# A helical minibinder against Xenopus baculoviral IAP repeat-containing protein 5.1-A

The target is baculoviral IAP repeat-containing protein 5.1-A from Xenopus laevis.

Target sequence: MYSAKNRFVQAVQRLQDFKNMYDYDARLATFADWPFTENCKCTPESMAKAGFVHCPTENEPDVACCFFCLKELEGWEPDDDPWTEHSKRSANCGFLSLTKCVNDLTMEGFLRLEGDRIKSFYRKFSTVVLQYVEEEMTAATKRLLEYFSNQHHCSIDLDH

Starting design: NPRIVMLEEELDYLTVKMIALAFRLHDLVSAGEFEEAARVYMELRRTLKEYRRTERELKEAKQ

Here is the predicted structure of the unmutated complex.
């Protein structure tokens, strides 16, 4: 359906868009169409405080994704506490582990944090990366075999 | 577990390396630089093999 290159590019776009989601107000703005606003613990404000952004699909209006560790949660109930649910499901999330506001970090502290966010992306999307790599190698094999077969001698074994 | 952390860090490194090699391979083939493209292809193939071995080791370490 989609090529692995397109899926990889879309995943990278999300990673880039989520860089702006260190800002609480940016996360809060994503919850404009969130279904839980009254008589609930999982309000837009508490979702945003817990690091979530709203990521609805046409069939699932309550999908939320952590901008940092990329954990997706759905099937929310009014009594769910977003921080508690996040920490139960992603105990090692670097955003939840912060003891300071992001704005209070040193430059070194922030770069380490951003590095951890980028690692979460690579670990979550490793299958997409492998598919992309394999597609590039397959395309290259065709061109390389054509070139080297025309040389009558191949000094490089592509089949090993 | 220190071994699990080491293996996860190795996979991170290999992932970044594979992406860089794949981009370079694409560019070299597109430019018709087939001798260098073949060398990059072999490095990418070796890197992918190392990734798969490290991935197996990580799975075993977790079970």

The 63-residue binder lays two helices along a largely helical face of the target. On helix 1, T15, V16, I19 and F23 cover a patch formed by target F8, Y122, V129 and Y132, while L25 and V29 lie over target A140. On helix 2, F34, Y41 and L44 meet the stretch from target V133 to Y147. Binder D12 and R52 form salt bridges with target R123 and E134.

All structures and binding changes here are computed, and none is measured at the bench. Each mutant is built on, and compared with, the best design so far, called the template. Its mutations arrive together, so individual contributions can only be inferred.

## Helix 2 and its neighbors

The first mutant carries L25Y, E35K and Y41N. In the template, L25 rests on target M137 and A140, E35 hydrogen-bonds to target Y147, and Y41 covers target M137, L144 and L158 while bonding to T141. The combination likely disfavors complex formation. N41 keeps the T141 bond but gives up the nonpolar contacts, and K35 loses the Y147 bond. Y25 reaches target L144 and R143, apparently without making up the difference.

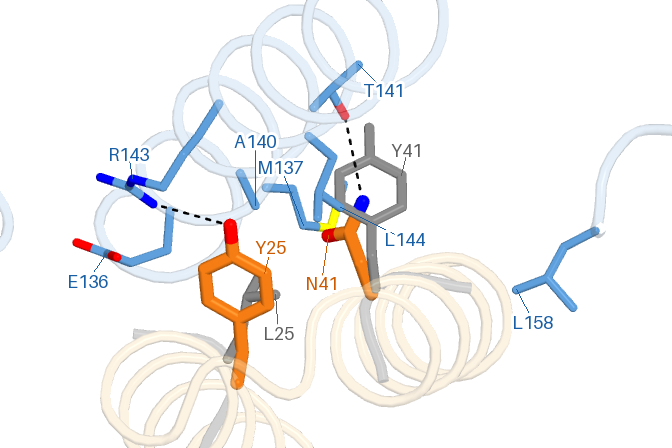
Y41N and L25Y near target M137, T141 and L144, with old side chains gray, new ones orange and target residues blue. In every panel, a dashed line is a polar contact in that particular model; the text counts only contacts that most of the models share.

Next come E35K, R45D and Y51L. Besides the bond from E35 to target Y147, these touch on R45, which hydrogen-bonds to the backbone of target L158 and H160, and Y51, which lies against target L130. The predicted change in binding is a decrease. D45 retains only target M137, L51 just grazes L130, and K35 has no lasting partner. Aspartate is short and cannot donate arginine's hydrogen bonds, which may account for part of the loss.

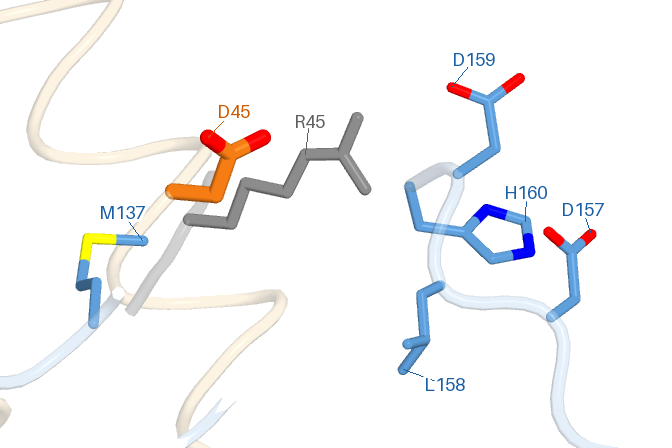
R45D beside target M137 and residues D157 to H160.

E8L, A37F and L44F alter two residues that skim target R123 and L144, respectively, and one seated against target V133 and M137. Should they be adopted, the target is expected to be held far more weakly. The mutant cannot be placed reliably, so its contacts are unknown. Two added rings may crowd the space between the helices.

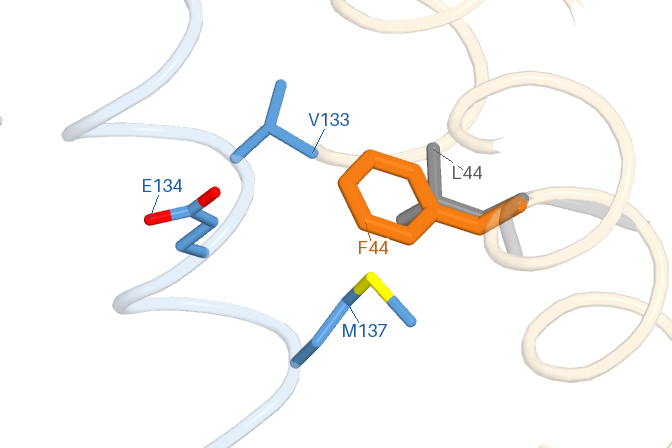
L44F near target V133, E134 and M137, with the mutant laid onto the template's pose.

E35R, L48I and Y51Q replace the partner of target Y147, a leucine loosely facing target L130, E134 and M137, and the tyrosine on L130. This set is predicted to disfavor the complex. I48 finds target V133, and R35 stays on target F148 without the Y147 bond. Neither Q51 nor binder M18 now holds target L130, so uncovering that leucine is a plausible cost.

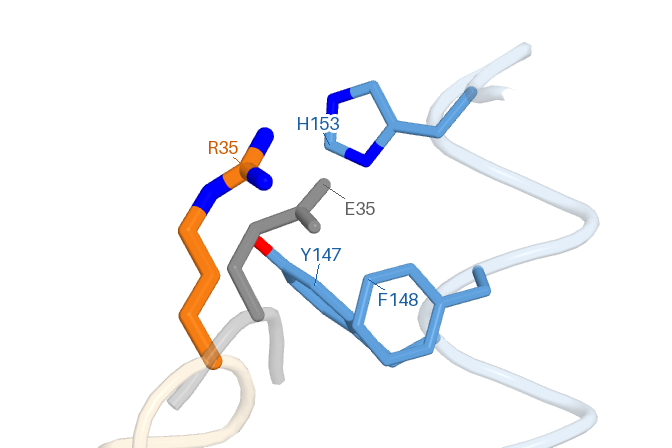
E35R beside target Y147, F148 and H153.

## The aromatic patch and the target's tail

In E8D, I19L and R45H, the old E8 brushes target R123, I19 sits among target F8, Y122 and V129, and R45 engages target M137 and the tail. Computed binding increases. L19 contacts target F8, F125, V129 and Y132, and binder T15 and A22 gain neighbors too. H45 hydrogen-bonds to target H160, while D8 stays peripheral. Leucine, branching farther from the backbone, may fit the aromatic patch better. All three mutations enter the template.

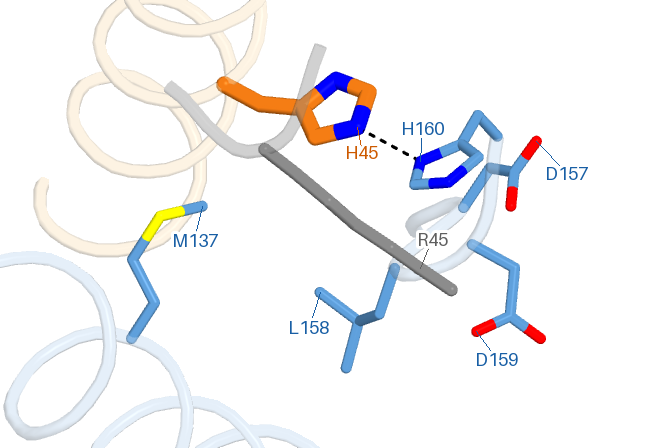
R45H next to target M137, L158 and H160.

F23Y, D27E and M42D follow. F23 lies against target K5, F8 and Y132, whereas D27 only skims target M1 and K5, and M42 target D157. With these in place, the modelled hold on the target is weaker. Y23 keeps just a light touch on Y132, and neither acid gains a partner. The added hydroxyl may be hard to accommodate where the plain ring sits.

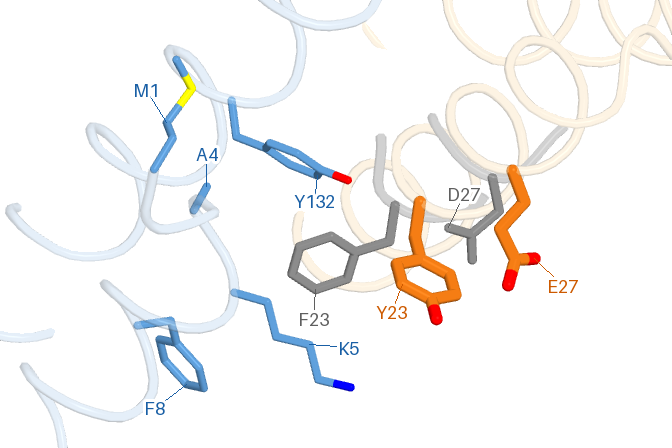
F23Y and D27E near target K5, F8 and Y132.

D8E and H45R restore starting residues, alongside V16G. In the template, D8 grazes target K119, V16 has no consistent contact, and H45 bonds to target H160. The set likely favors complex formation. Binder D12 forms its salt bridge with target R123 again, and T15 returns to target Y122. R45 lies against target M137 and H160. Removing the valine may let helix 1 settle near Y122, although glycine usually costs helix stability. This mutant becomes the template.

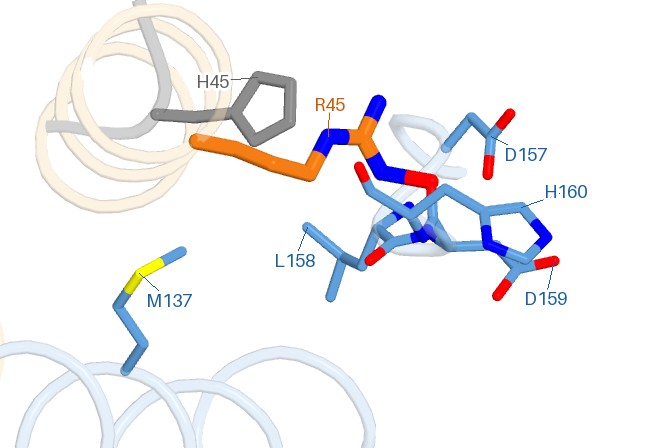
H45R beside target M137 and residues D157 to H160.

L19V, L44I and R45E change the leucine spanning target F8, Y122, V129 and Y132, the leucine on target V133 and M137, and the arginine on M137 and H160. The prediction is a large decrease in binding. V19 reaches only V129, and I44 only M137, suggesting that these beta-branched side chains underfill their sites. E45 keeps the same neighbors but brings negative charge toward a tail containing target D157 and D159.

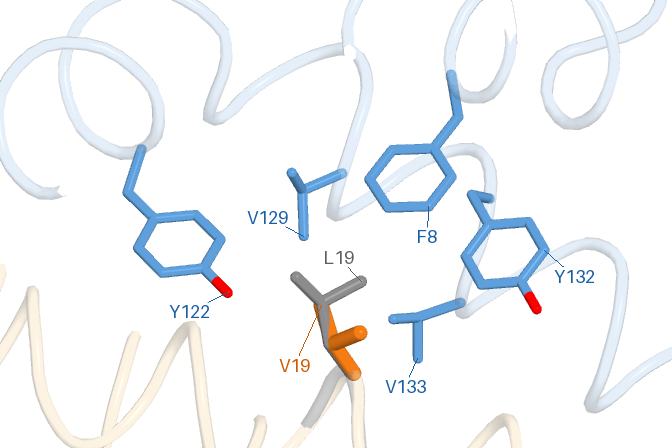
L19V among target F8, Y122, V129 and Y132.

## Around target M137 and T141

E8R, F34G and Y41K replace a glutamate skimming target R123, a ring on target R143, L144 and Y147, and the tyrosine that covers target M137, L144 and L158 and bonds to T141. Once they are adopted, the target is predicted to be held more tightly. K41 both bonds to and leans on T141, while R8 and G34 make only glancing contact. Binder A37 now meets target L144, and L48 meets target E134. Shedding two rings may let helix 2 sit closer, though the contacts do not establish this. All three carry forward.

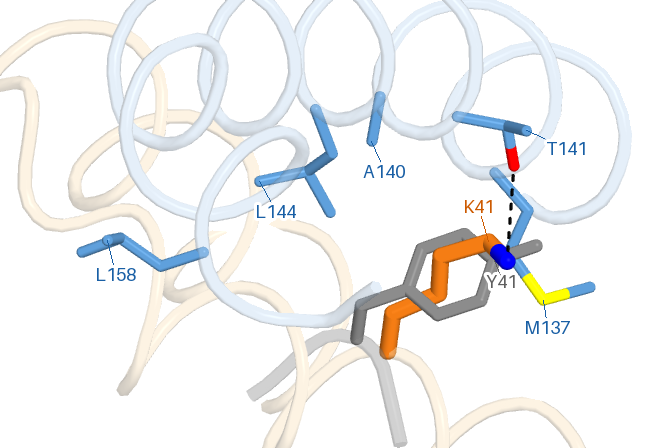
Y41K beside target M137, T141 and L144.

The next mutant combines T15V, V29Q and K41L. T15 rests on target Y122, V29 on target A140 and R143, and K41 bonds to target T141. These mutations likely disfavor the complex strongly. Contacts are added: V15 with target V129, Q29 with the A140 backbone, and L41 with target M137 and L144. However, leucine cannot bond to T141, and binder H26 loses its bond to target E136. Those polar losses may outweigh the extra packing.

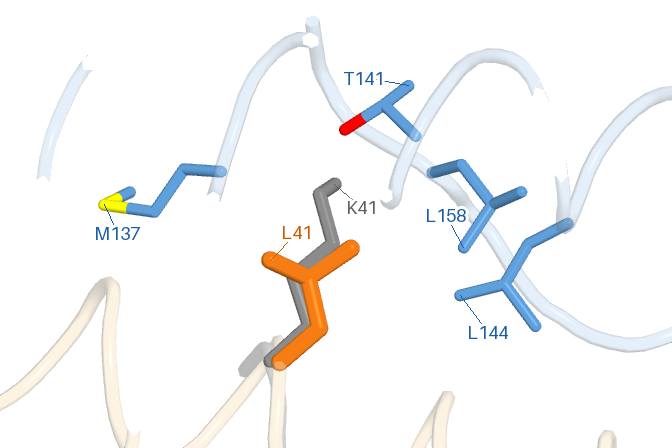
K41L near target M137, T141 and L144.

G34F, E35L and K41H alter a glycine loosely facing target L144, Y147 and F148, a glutamate on F148, and the partner of target T141. Predicted binding is essentially unchanged. F34 regains target R143, L144 and Y147, L35 stays on F148, and H41 bonds to both T141 and the backbone of target M137. Binder L25, A37 and L48 each lose a contact, so gains and losses may cancel. The template stays as it is.

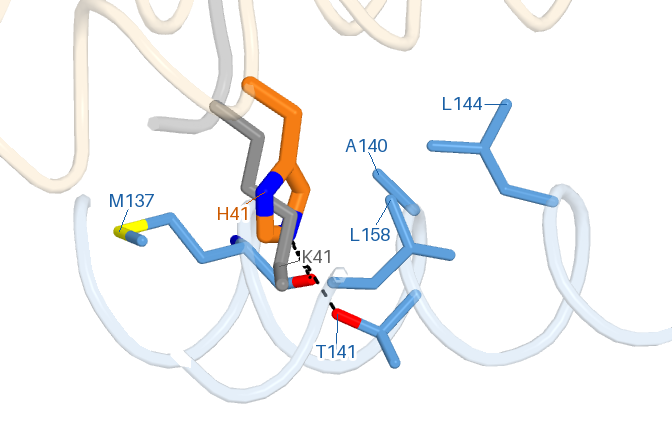
K41H beside target M137, A140 and T141.

With F23Y, L25N and K41R, the residues replaced are those on target F8 and Y132, on M137 and A140, and on T141. The modelled grip is much weaker. The binder shifts, and its L19 leaves target Y122, V129 and Y132. Y23 meets target F8 and V12, and N25 trades nonpolar packing for a bond to target E136. R41 misses T141 and approaches target R143, where like charges probably repel.

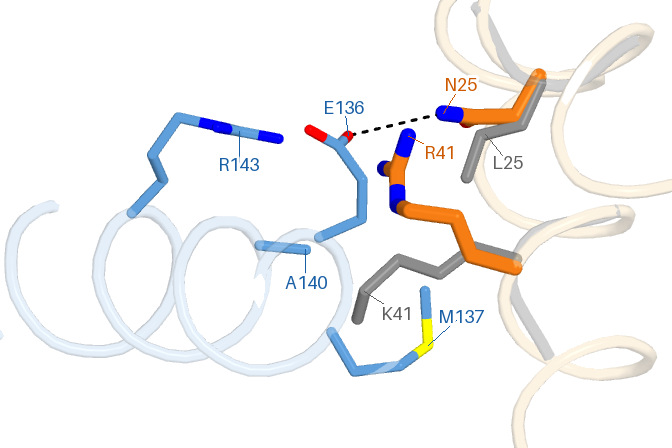
K41R and L25N near target E136, M137 and R143, with the old binder laid onto the new pose.

## Helix 1 and the flanks of the interface

T15P, L19F and A22H act on the threonine at target Y122, the leucine in the aromatic patch, and an alanine lightly touching target Y132, V133 and E136. Together they are predicted to work strongly against the complex. P15 and F19 keep their neighbors and H22 meets E136, but binder F23 loses target F8 and Y132. Proline probably distorts the helix, and the larger side chains may displace F23.

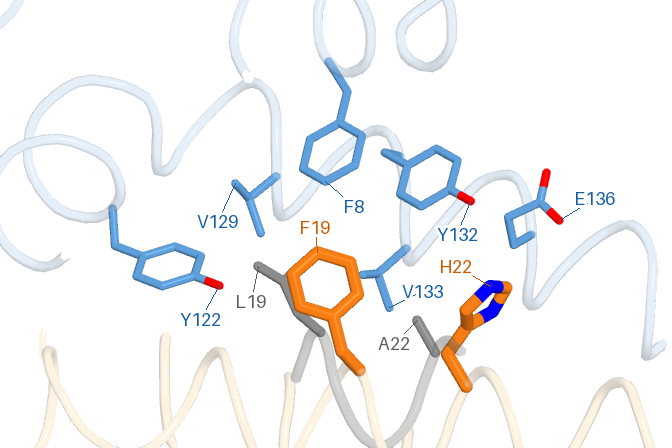
L19F and A22H facing target F8, Y122, Y132 and E136.

R8Y, K41L and R52K replace an arginine grazing target R123, the lysine bonded to target T141, and the arginine paired with target E134. Computed binding falls sharply. Y8 remains marginal and K52 keeps the salt bridge, while L41 exchanges T141 for target M137 and L144. Binder D12 also loses target R123, and F23 loses target F8. A second poor result with K41L suggests that this position benefits from a hydrogen-bonding tip.

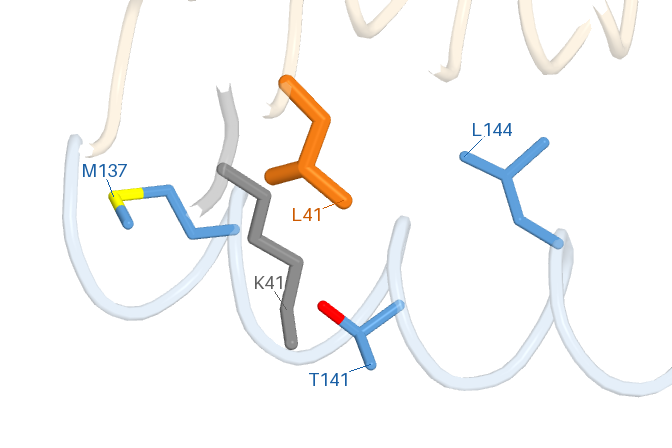
K41L among target M137, T141 and L144.

In A22K, F23M and S30T, the old A22 skims target Y132, V133 and E136, F23 lies on target F8 and Y132, and S30 has no regular partner. If these are taken up, a looser hold is expected. K22 presses on all of its neighbors, but neither M23 nor T30 keeps a contact. Binder L19 loses F8 and Y132, and H26 its E136 bond. The long lysine may prop the helix away just as the anchoring ring is removed.

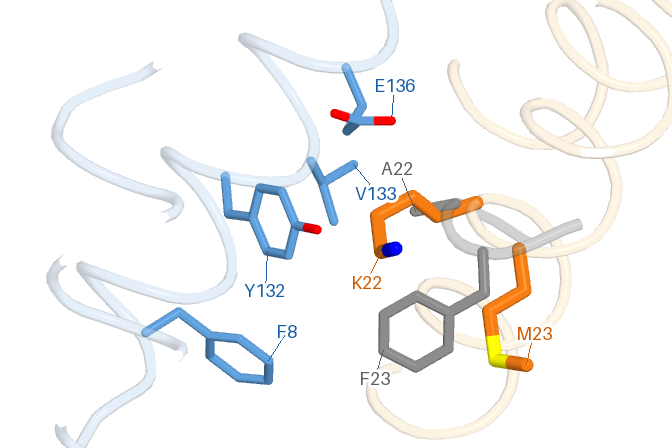
A22K and F23M near target F8, Y132, V133 and E136.

F23I, G34F and E35H change that same ring, the glycine near target L144 and Y147, and the glutamate on target F148. The set likely disfavors complex formation. F34 again covers target R143, L144 and Y147, and H35 stays on F148, but I23 merely brushes target Y132. Since G34F also appears in a neutral mutant, losing F23 is the more plausible cause.

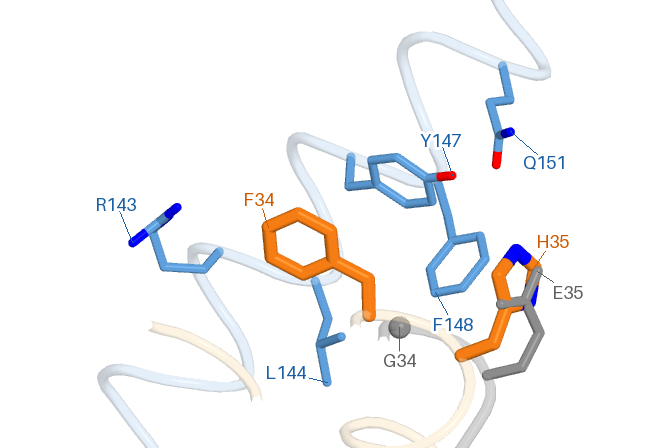
G34F and E35H beside target R143, L144, Y147 and F148.

T15L, L19F and R52Q replace the threonine on target Y122, the leucine bridging target F8, Y122, V129 and Y132, and the salt-bridge partner of target E134. The predicted change is a steep drop in binding. L15 spreads onto target S126, V129 and L130, but F19 keeps only F8 and Y132, and Q52 loses E134. As in the other L19F mutant, binder F23 comes off the patch, suggesting that adjacent rings compete for room.

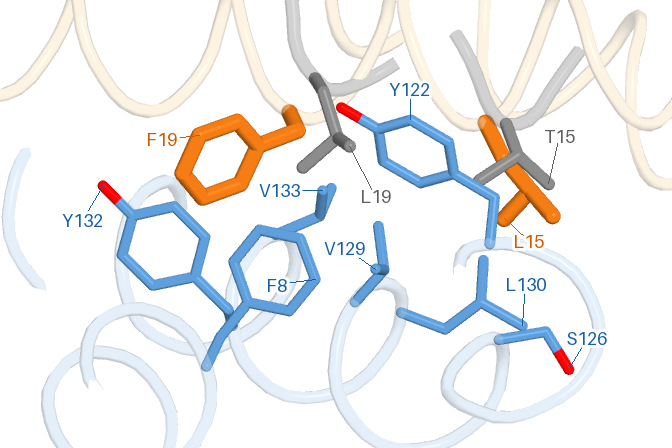
L19F and T15L near target F8, Y122, V129 and Y132.

## The best design and the target's preferences

The best design is the template established by E8R, F34G and Y41K, and it also retains I19L and V16G. Its interface is confidently modelled, and its predicted binding is far better than the starting design's.

Final sequence: NPRIVMLREELDYLTGKMLALAFRLHDLVSAGEGEEAARVKMELRRTLKEYRRTERELKEAKQ

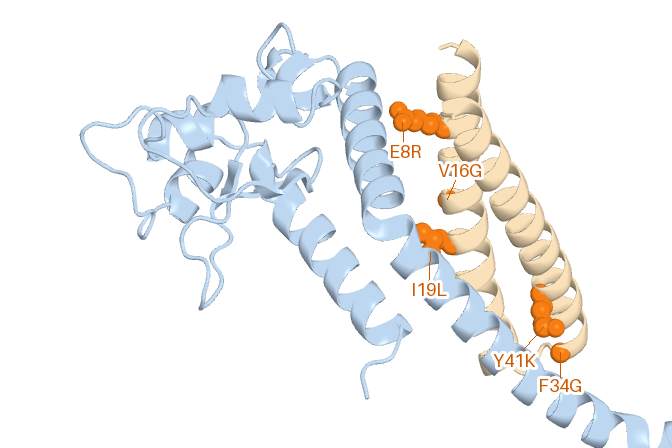
The final complex, with the target pale blue, the binder pale orange and side chains that differ from the start shown as orange spheres.

At the patch formed by target F8, Y122, V129 and Y132, the predictions favor leucine at binder position 19 and phenylalanine at 23. Every mutant with valine or phenylalanine at 19, or any replacement at 23, fares worse. Small residues at 15, 16 and 22 appear to suit the close approach of helix 1.

Farther along, they favor nonpolar cover from binder M18 and Y51 on target L130, L25 and L44 on target M137, and V29 on target A140. Position 41 does best with lysine bonding to target T141, and histidine appears tolerable, while position 34 needs no ring. The favored design also keeps binder D12, H26 and R52 paired with target R123, E136 and E134.

With the caution that no mutation is tested alone, the predictions argue against leucine or arginine at 41, acids at 45, paired rings at 37 and 44, and proline within helix 1.